Interviewer: The target is a carrier domain-containing protein from Rothia, with the sequence: MSAFETLRPIMEKYIVEPDSLQIAFDEPTTDLFSLGMDSMGAFALLDDLAAEGAVVEFTELVENPTVEFIASRLG

The starting nanobody, numbered sequentially along its chain, is: QVQLQESGGGLVQAGGSLRLSCAASGSISSNNVMGWYRQAPGKEREFVAAIWSEGSTRYADSVKGRFTISRDNAKNTVYLQMNSLKPEDTAVYYCAVIDMIPPRKLYWGQGTQVTVSS

Modelled complex:
């Protein structure tokens, strides 16, 4: 399973608007906070990533809030 | 151009408590994250706790149940209540503030020493 295939069901929880979710993966350098991910989503995302074996520190996510970055940590 | 002023560090026996404070001055947007990191000698700086301006919190596993982060938005001040302290909590504790409005900026305090004796 590709990193994007793993990540898509995770990101669906935190980017609710379907067009925004599509942009997050079609344009994987797009800022996830600009696409609607909020504070609770960001903190919960870190927990979901840890459950997939990817340890991402909050400041790393803030500096690189993109599907591209997150996917690189799942590989 | 945010300045952070930390207070509340010190020496305490194991099992004791301390309360850290950090006041932010300067221009910071209403969408920000305040938090605490710590660095013990010879170790990398590690995350302790964070609180978003709207109140969402996150804790490192090693401090859950013992530490409580809170904030006073009117004073732009973040607090860390540290209970049931252990010698392994000994570190310099750094306040951090992230202004979430792009371009996002991360500000660090000077650090305050917390020493927990056994």
């Amino acid at each position: 399973m590709s990193a994007f295939e793993t990540l898509r069901p995770i990101m669906e929880k935190y980017i609710v608007e379907p067009d925004s979710l599509q942009i997050a993966f079609d344009e994987p350098t797009t800022d996830l906070f600009s696409l609607g991910m909020d504070s609770m989503g960001a903190f919960a995302l870190l927990d979901d990533l840890a459950a997939e074996g990817a340890v991402v520190e909050f400041t790393e996510l803030v500096e690189n809030p993109t599907v591209e970055f997150i996917a690189s940590r799942l590989g | 151009q945010v300045q952070l002023q930390e207070s509340g560090g010190g020496l305490v026996q194991a099992g004791g408590s301390l309360r850290l404070s950090c006041a932010a001055s300067g221009s910071i947007s209403s969408n920000n994250v305040m938090g605490w990191y710590r660095q013990a000698p010879g170790k990398e700086r590690e995350f302790v706790a964070a609180i978003w301006s709207e109140g969402s919190t996150r804790y490192a596993d090693s401090v859950k149940g013992r530490f409580t982060i809170s904030r006073d938005n009117a004073k732009n001040t973040v607090y860390l209540q540290m209970n049931s302290l252990k010698p392994e909590d000994t570190a310099v504790y750094y306040c951090a503030v992230i202004d979430m409005i792009p371009p996002r900026k991360l500000y660090w305090g000077q650090g305050t020493q917390v020493t927990v004796s056994s």

Designer: All structures and binding effects here are computed predictions, not laboratory measurements.

Interviewer: Characterise the binding outcome of Arg58Leu in the binder's CDR2.

Designer: Impaired binding is predicted. Arg58 forms a salt bridge with the target's Asp47, hydrogen bonds to the backbone of Phe43, and lies against Phe43 and Leu46. Leucine retains only the Phe43 packing, probably because it is shorter and uncharged. The starting sequence remains the working design.

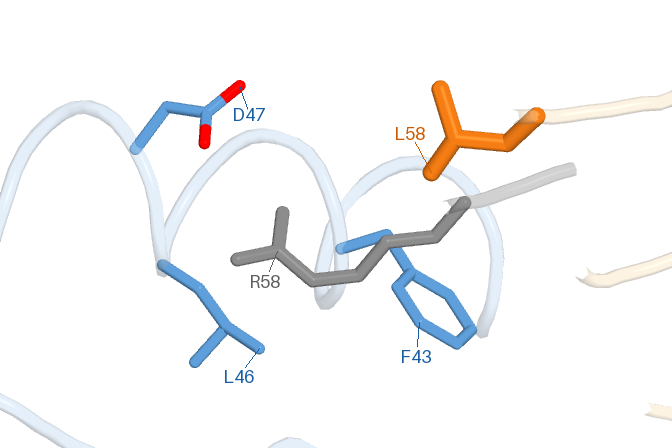
Arg58Leu, with the old side chain gray, the new one orange, and target Phe43, Leu46 and Asp47 blue. Here and below, any dashes link polar atoms that lie close in one sampled model; the description keeps to bonds found in a majority of the models.

Interviewer: Is Ile98Phe, in CDR3, enhancing, neutral or detrimental?

Designer: Roughly neutral in the prediction. Ile98 touches the target's helical Phe58 and Val62; the ring keeps Phe58 but swaps Val62 for Thr59. Elsewhere, gains on target Phe43 and Ser39 may offset losses on Phe33, Ala42 and Phe58. Isoleucine stays.

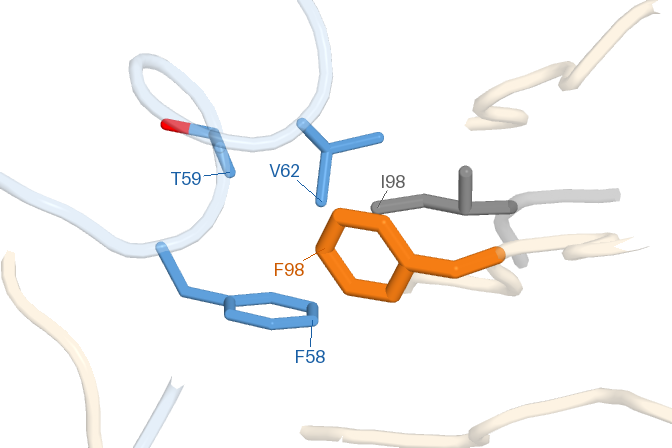
Ile98Phe beside target Phe58, Thr59 and Val62.

Interviewer: How does Arg58Lys look for binding?

Designer: Unremarkable, with predicted binding about the same, so arginine stays. Lysine loses the backbone hydrogen bond but preserves the salt bridge to target Asp47 and the packing on Phe43 and Leu46. Set against leucine, this suggests that a long, positive side chain is what counts.

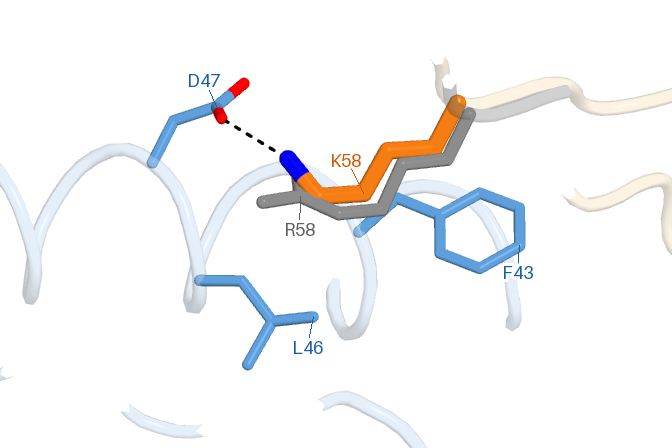
Arg58Lys beside target Phe43, Leu46 and Asp47.

Interviewer: With Trp52Phe + Glu54Ser + Arg58Ile + Met100Glu, is binding tightened or loosened?

Designer: Greatly loosened, by the prediction, and the mutant is dropped. In CDR2, Trp52 covers the target's Phe33, Ser39, Ala42, Phe43 and Phe58, Glu54 hydrogen bonds to Ser39, and Arg58 pairs with Asp47. In CDR3, Met100 touches target Phe33 and Val62, a greasy setting for a charge. The mutant has no reliable placement, and no single replacement can be blamed.

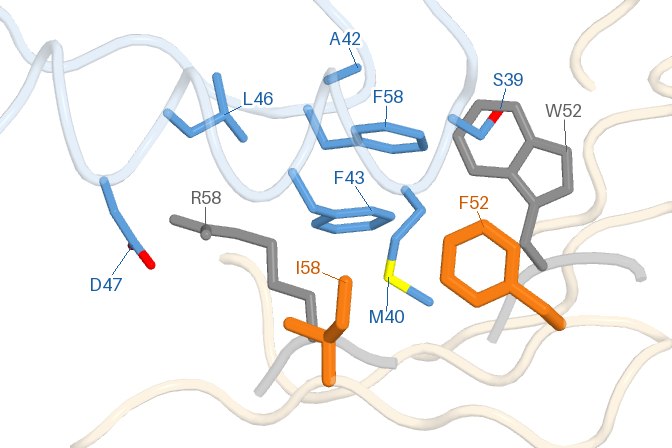
Trp52Phe + Arg58Ile near target Ser39, Phe43, Asp47 and Phe58.

Interviewer: Characterise the outcome of Ile98Thr.

Designer: Predicted binding is impaired, so isoleucine stays. Threonine still reaches the target's Val62 but loses Phe58. A smaller, polar side chain probably covers that ring poorly, and a new contact between binder Leu106 and target Thr59 does not make up for it.

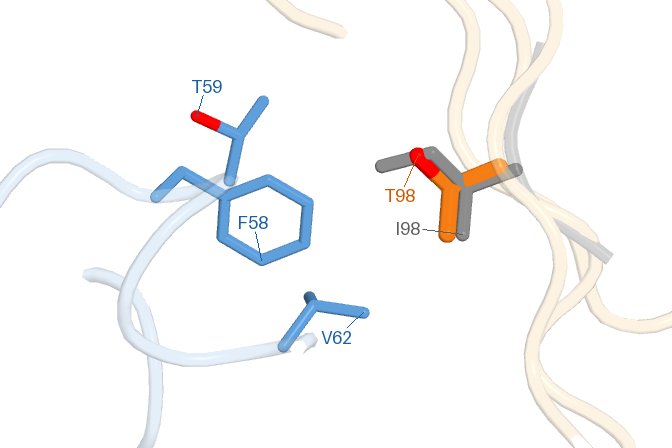
Ile98Thr beside target Phe58, Thr59 and Val62.

Interviewer: How would you classify Thr57Tyr, in CDR2?

Designer: Neutral for predicted affinity, and it is not kept. Threonine and tyrosine both merely graze the target's Phe43, so the extra bulk appears to go unused. Binder Tyr37 gains a contact with target Thr59, to no evident benefit.

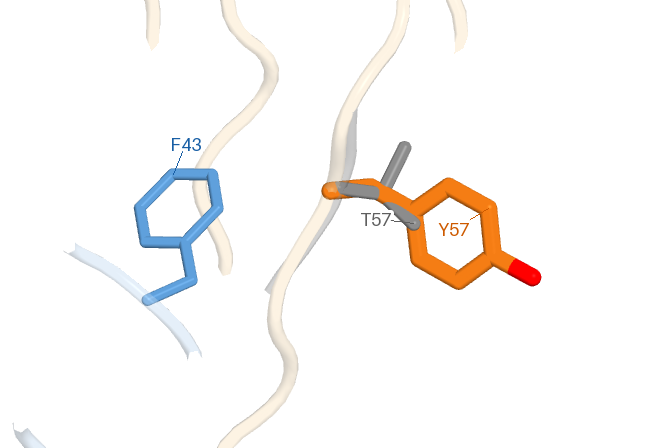
Thr57Tyr near target Phe43.

Interviewer: How does Val33Asp + Thr57Ala + Arg104Phe + Leu106Ile look?

Designer: Very poor; predicted binding deteriorates sharply, and none is kept. Val33 in CDR1 rests on the target's Phe58, while Arg104 in CDR3 pairs with target Asp31 and touches Phe33 and Val62. Binder Thr57 and Leu106 are peripheral. Putting a charge beside a ring or removing the salt bridge could hurt, but the mutant's placement is too uncertain to tell.

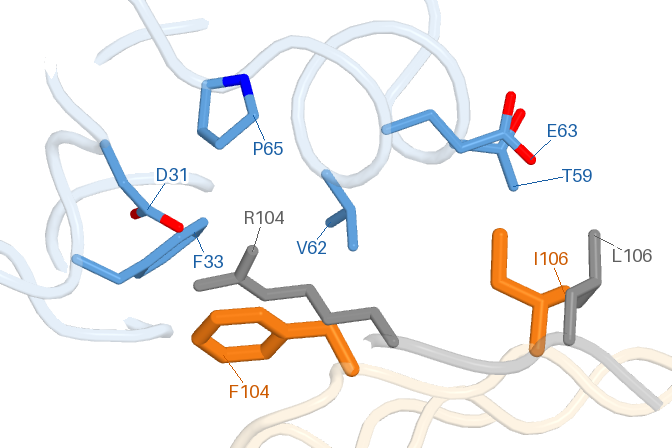
Arg104Phe + Leu106Ile near target Asp31, Phe33, Thr59, Val62 and Glu63.

Interviewer: Does Ile98Met tighten or loosen binding?

Designer: Loosens it, in the model, so isoleucine again stays. Like threonine, methionine holds the target's Val62 and loses Phe58; binder Trp52 also leaves target Ala42. Being hydrophobic is apparently not enough: isoleucine and phenylalanine, which fare better, both reach Phe58.

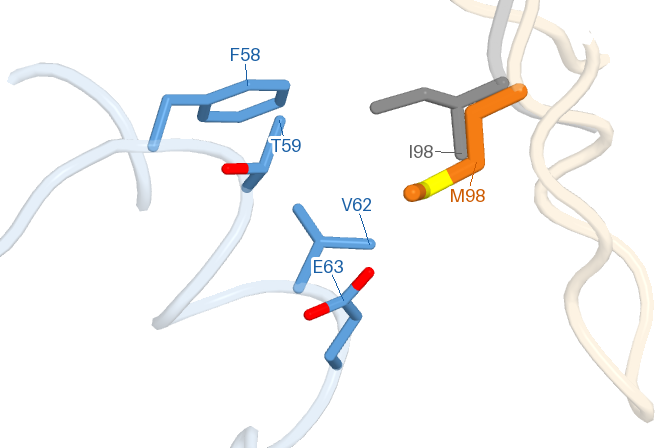
Ile98Met beside target Phe58, Thr59, Val62 and Glu63.

Interviewer: Characterise the outcome of Ala50Leu, in CDR2.

Designer: Improved binding is predicted. Alanine hardly reaches the target's Phe43, whereas leucine nestles against both Phe43 and Phe58, plausibly filling spare room between the rings. Binder Leu106 also settles on target Thr59. This mutant becomes the working design.

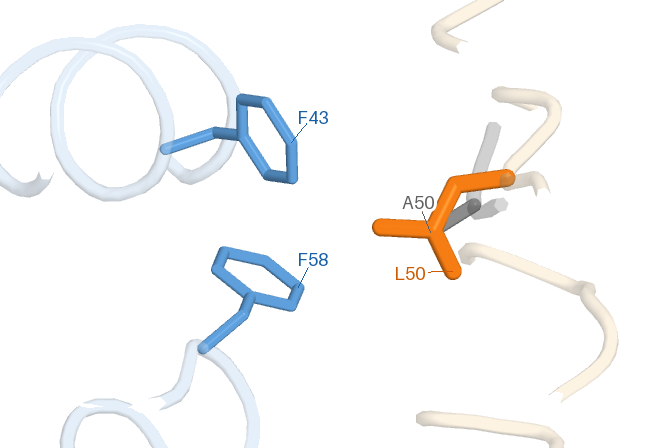
Ala50Leu beside target Phe43 and Phe58.

Interviewer: Is Met100Ser enhancing, neutral or detrimental?

Designer: Strongly detrimental to predicted affinity, so methionine stays. In the working design it now touches the target's Phe33 and Ser39; serine keeps only Phe33. Binder Arg104 also loses its salt bridge to target Asp31, and framework Tyr37 its hydrogen bond and packing with target Glu57. Shortening this side chain seems to unsettle the wider interface.

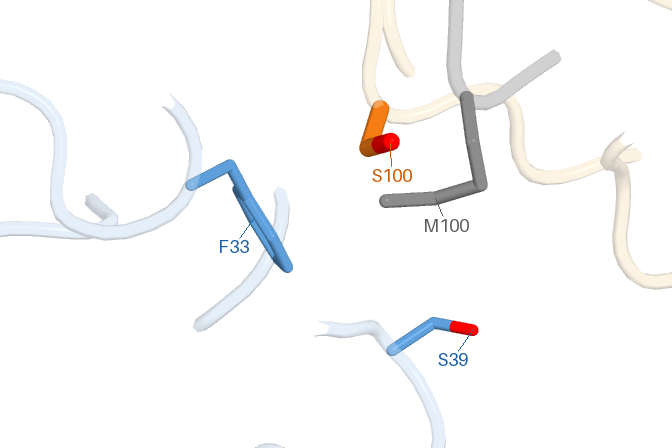
Met100Ser beside target Phe33 and Ser39.

Interviewer: How does Leu50Tyr + Ser56Pro + Arg58Asn + Leu106Met look?

Designer: Very poor, with far weaker binding predicted, and it is discarded. Tyr50 keeps the target's Phe43 and Phe58, and Pro56 adds Phe43 to serine's Met40 contact. Asn58 touches only target Phe43, as arginine does in this working design. Met106 loses target Glu63, and binder Tyr37 lets go of Glu57. These modest differences do not readily explain so large a drop.

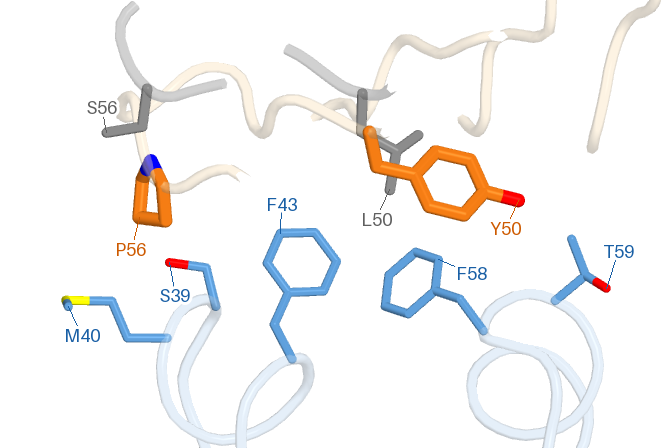
Leu50Tyr + Ser56Pro near target Met40, Phe43 and Phe58.

Interviewer: With Val33Tyr + Leu50Ile + Glu54Gly + Leu106Ile, is binding tightened or loosened?

Designer: Much loosened, going by the prediction, so none is kept. Tyr33 hydrogen bonds to the target's Ser39 and packs against Phe43 and Phe58. Ile50 keeps both rings, and Ile106 adds target Val62. Gly54 gives up a faint touch on target Met40, and binder Trp52 loses Phe43. The contacts leave the result unexplained, a warning against trusting a busier interface.

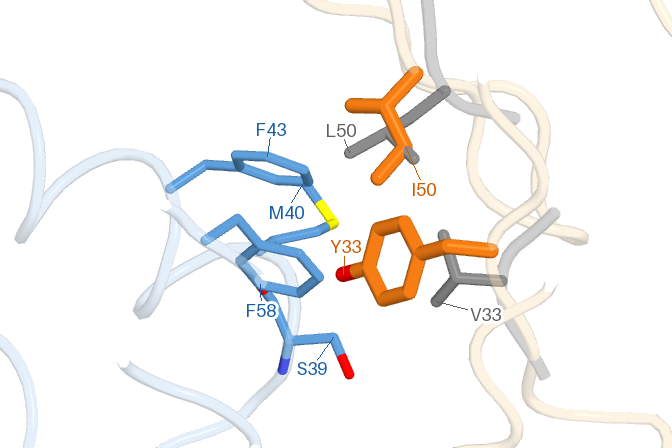
Val33Tyr + Leu50Ile near target Ser39, Phe43 and Phe58.

Interviewer: Characterise the outcome of Val33Ile.

Designer: Predicted binding improves. In the working design, valine only brushes the target's Ser39 and no longer reaches Phe58. Isoleucine restores that contact, probably because its extra carbon spans the gap while keeping the branched, nonpolar shape. It joins Leu50 in the working design.

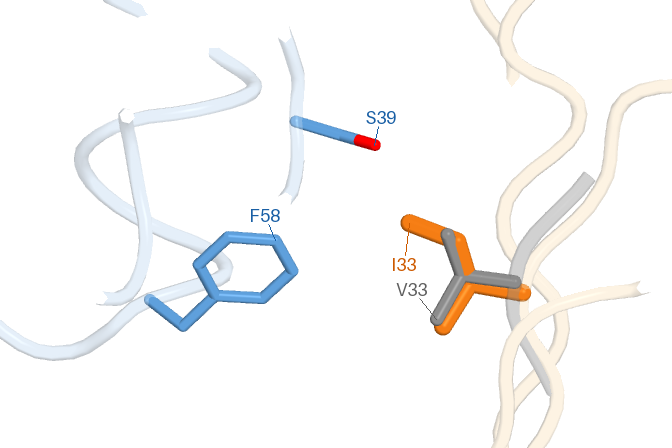
Val33Ile beside target Ser39 and Phe58.

Interviewer: How would you classify Trp52Asn + Ile98Phe + Met100Ser + Arg104Ala?

Designer: Enhancing, in the prediction, and all are carried forward. The binder shifts on the target. Phe98 spreads across target Phe33, Ser39, Phe58 and Val62, where isoleucine touched only Phe58. Ser100 hydrogen bonds to the backbone of target Ser39 and adds the loop residue Asp38. Asn52 keeps target Met40 and Phe43 but leaves Ser39, whose hydrogen-bond partners now include the backbone of binder Asn31. Ala104 keeps target Phe33 without the Asp31 salt bridge.

Alone, in earlier backgrounds, Ile98Phe was predicted neutral and Met100Ser very harmful. Smaller neighbours may let the ring settle in, but the credit belongs to the combination.

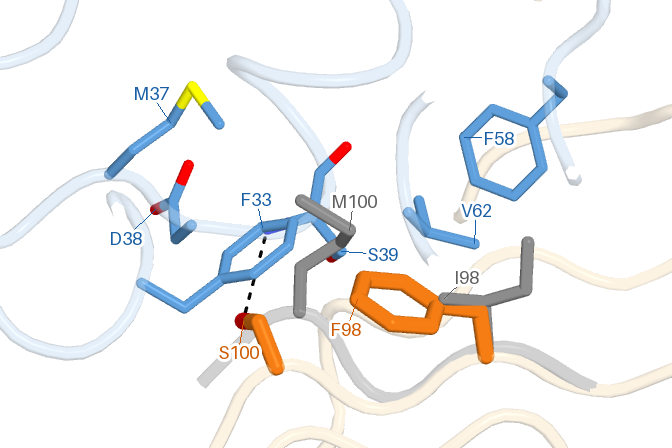
Met100Ser + Ile98Phe near target Phe33, Asp38, Ser39, Phe58 and Val62, with the old binder laid onto the new pose.

Interviewer: How does Arg58Lys look in this background?

Designer: Unremarkable, with predicted binding essentially unchanged. Arginine here pairs with the target's Asp47 and lies along Phe43 and Leu46. Lysine does the same and adds a hydrogen bond to the Phe43 backbone, while binder Leu50 loses that residue. The positive side chains again seem interchangeable, and arginine stays.

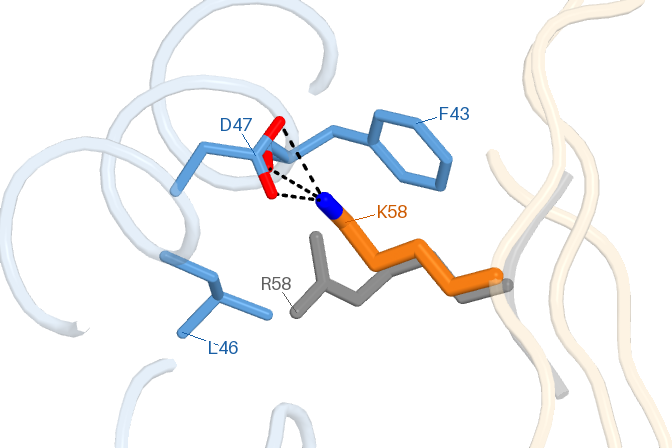
Arg58Lys beside target Phe43, Leu46 and Asp47.

Interviewer: Does Ile33Ser tighten or loosen binding?

Designer: Loosens it, according to the model, so isoleucine stays. It packs against the target's Ser39, Phe43 and Phe58, whereas serine offers just a hydrogen bond to Ser39. The binder shifts, gaining contacts on target Met40 and Phe43, but its Asn31 and Tyr37 lose their hydrogen bonds. A small polar group seems a poor substitute for covering the rings.

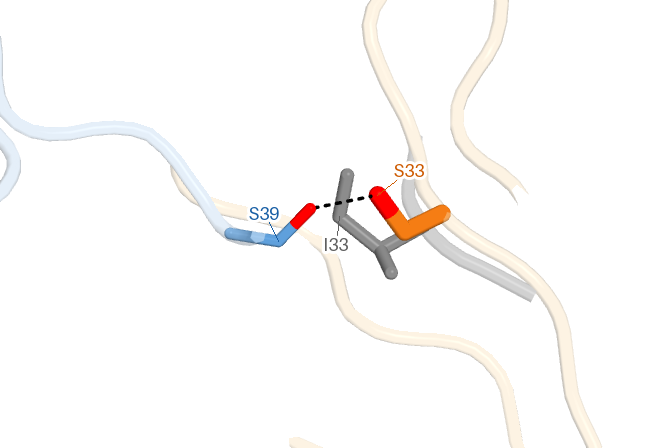
Ile33Ser beside target Ser39, with the old binder laid onto the new pose.

Interviewer: Which design comes out best overall?

Designer: The one carrying Val33Ile + Ala50Leu + Trp52Asn + Ile98Phe + Met100Ser + Arg104Ala. It is predicted to bind far better than the start, with a confidently modelled interface. Its sequence is: QVQLQESGGGLVQAGGSLRLSCAASGSISSNNIMGWYRQAPGKEREFVALINSEGSTRYADSVKGRFTISRDNAKNTVYLQMNSLKPEDTAVYYCAVFDSIPPAKLYWGQGTQVTVSS

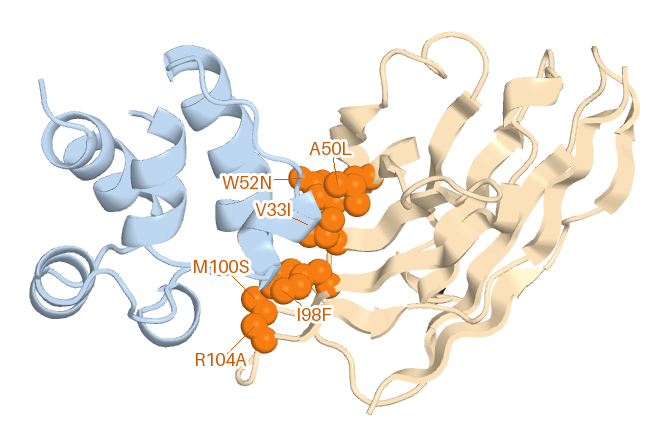
The whole final complex, with the target pale blue, the binder pale orange, and side chains that differ from the start as orange spheres.

Interviewer: What does this target want from a binder?

Designer: The predictions favor well-fitted nonpolar cover for its helical Phe33, Phe43, Phe58 and Val62. Binder Ile33 and Leu50 supply medium, branched side chains against Phe43 and Phe58, and each improves predicted binding as a single replacement. Position 98 needs to reach target Phe58, ideally with phenylalanine when accompanied by Asn52, Ser100 and Ala104.

Around that patch, the models favor arginine or lysine at binder position 58 facing target Asp47. The best design also has hydrogen bonds from binder Asn31 and Ser100 to target Ser39, and from framework Tyr37 to the target's loop residue Glu57.

The predictions argue against serine at binder position 33, threonine or methionine at 98, leucine at 58, and serine at 100 without its accompanying replacements. Extra bulk at binder position 57 brings no predicted gain.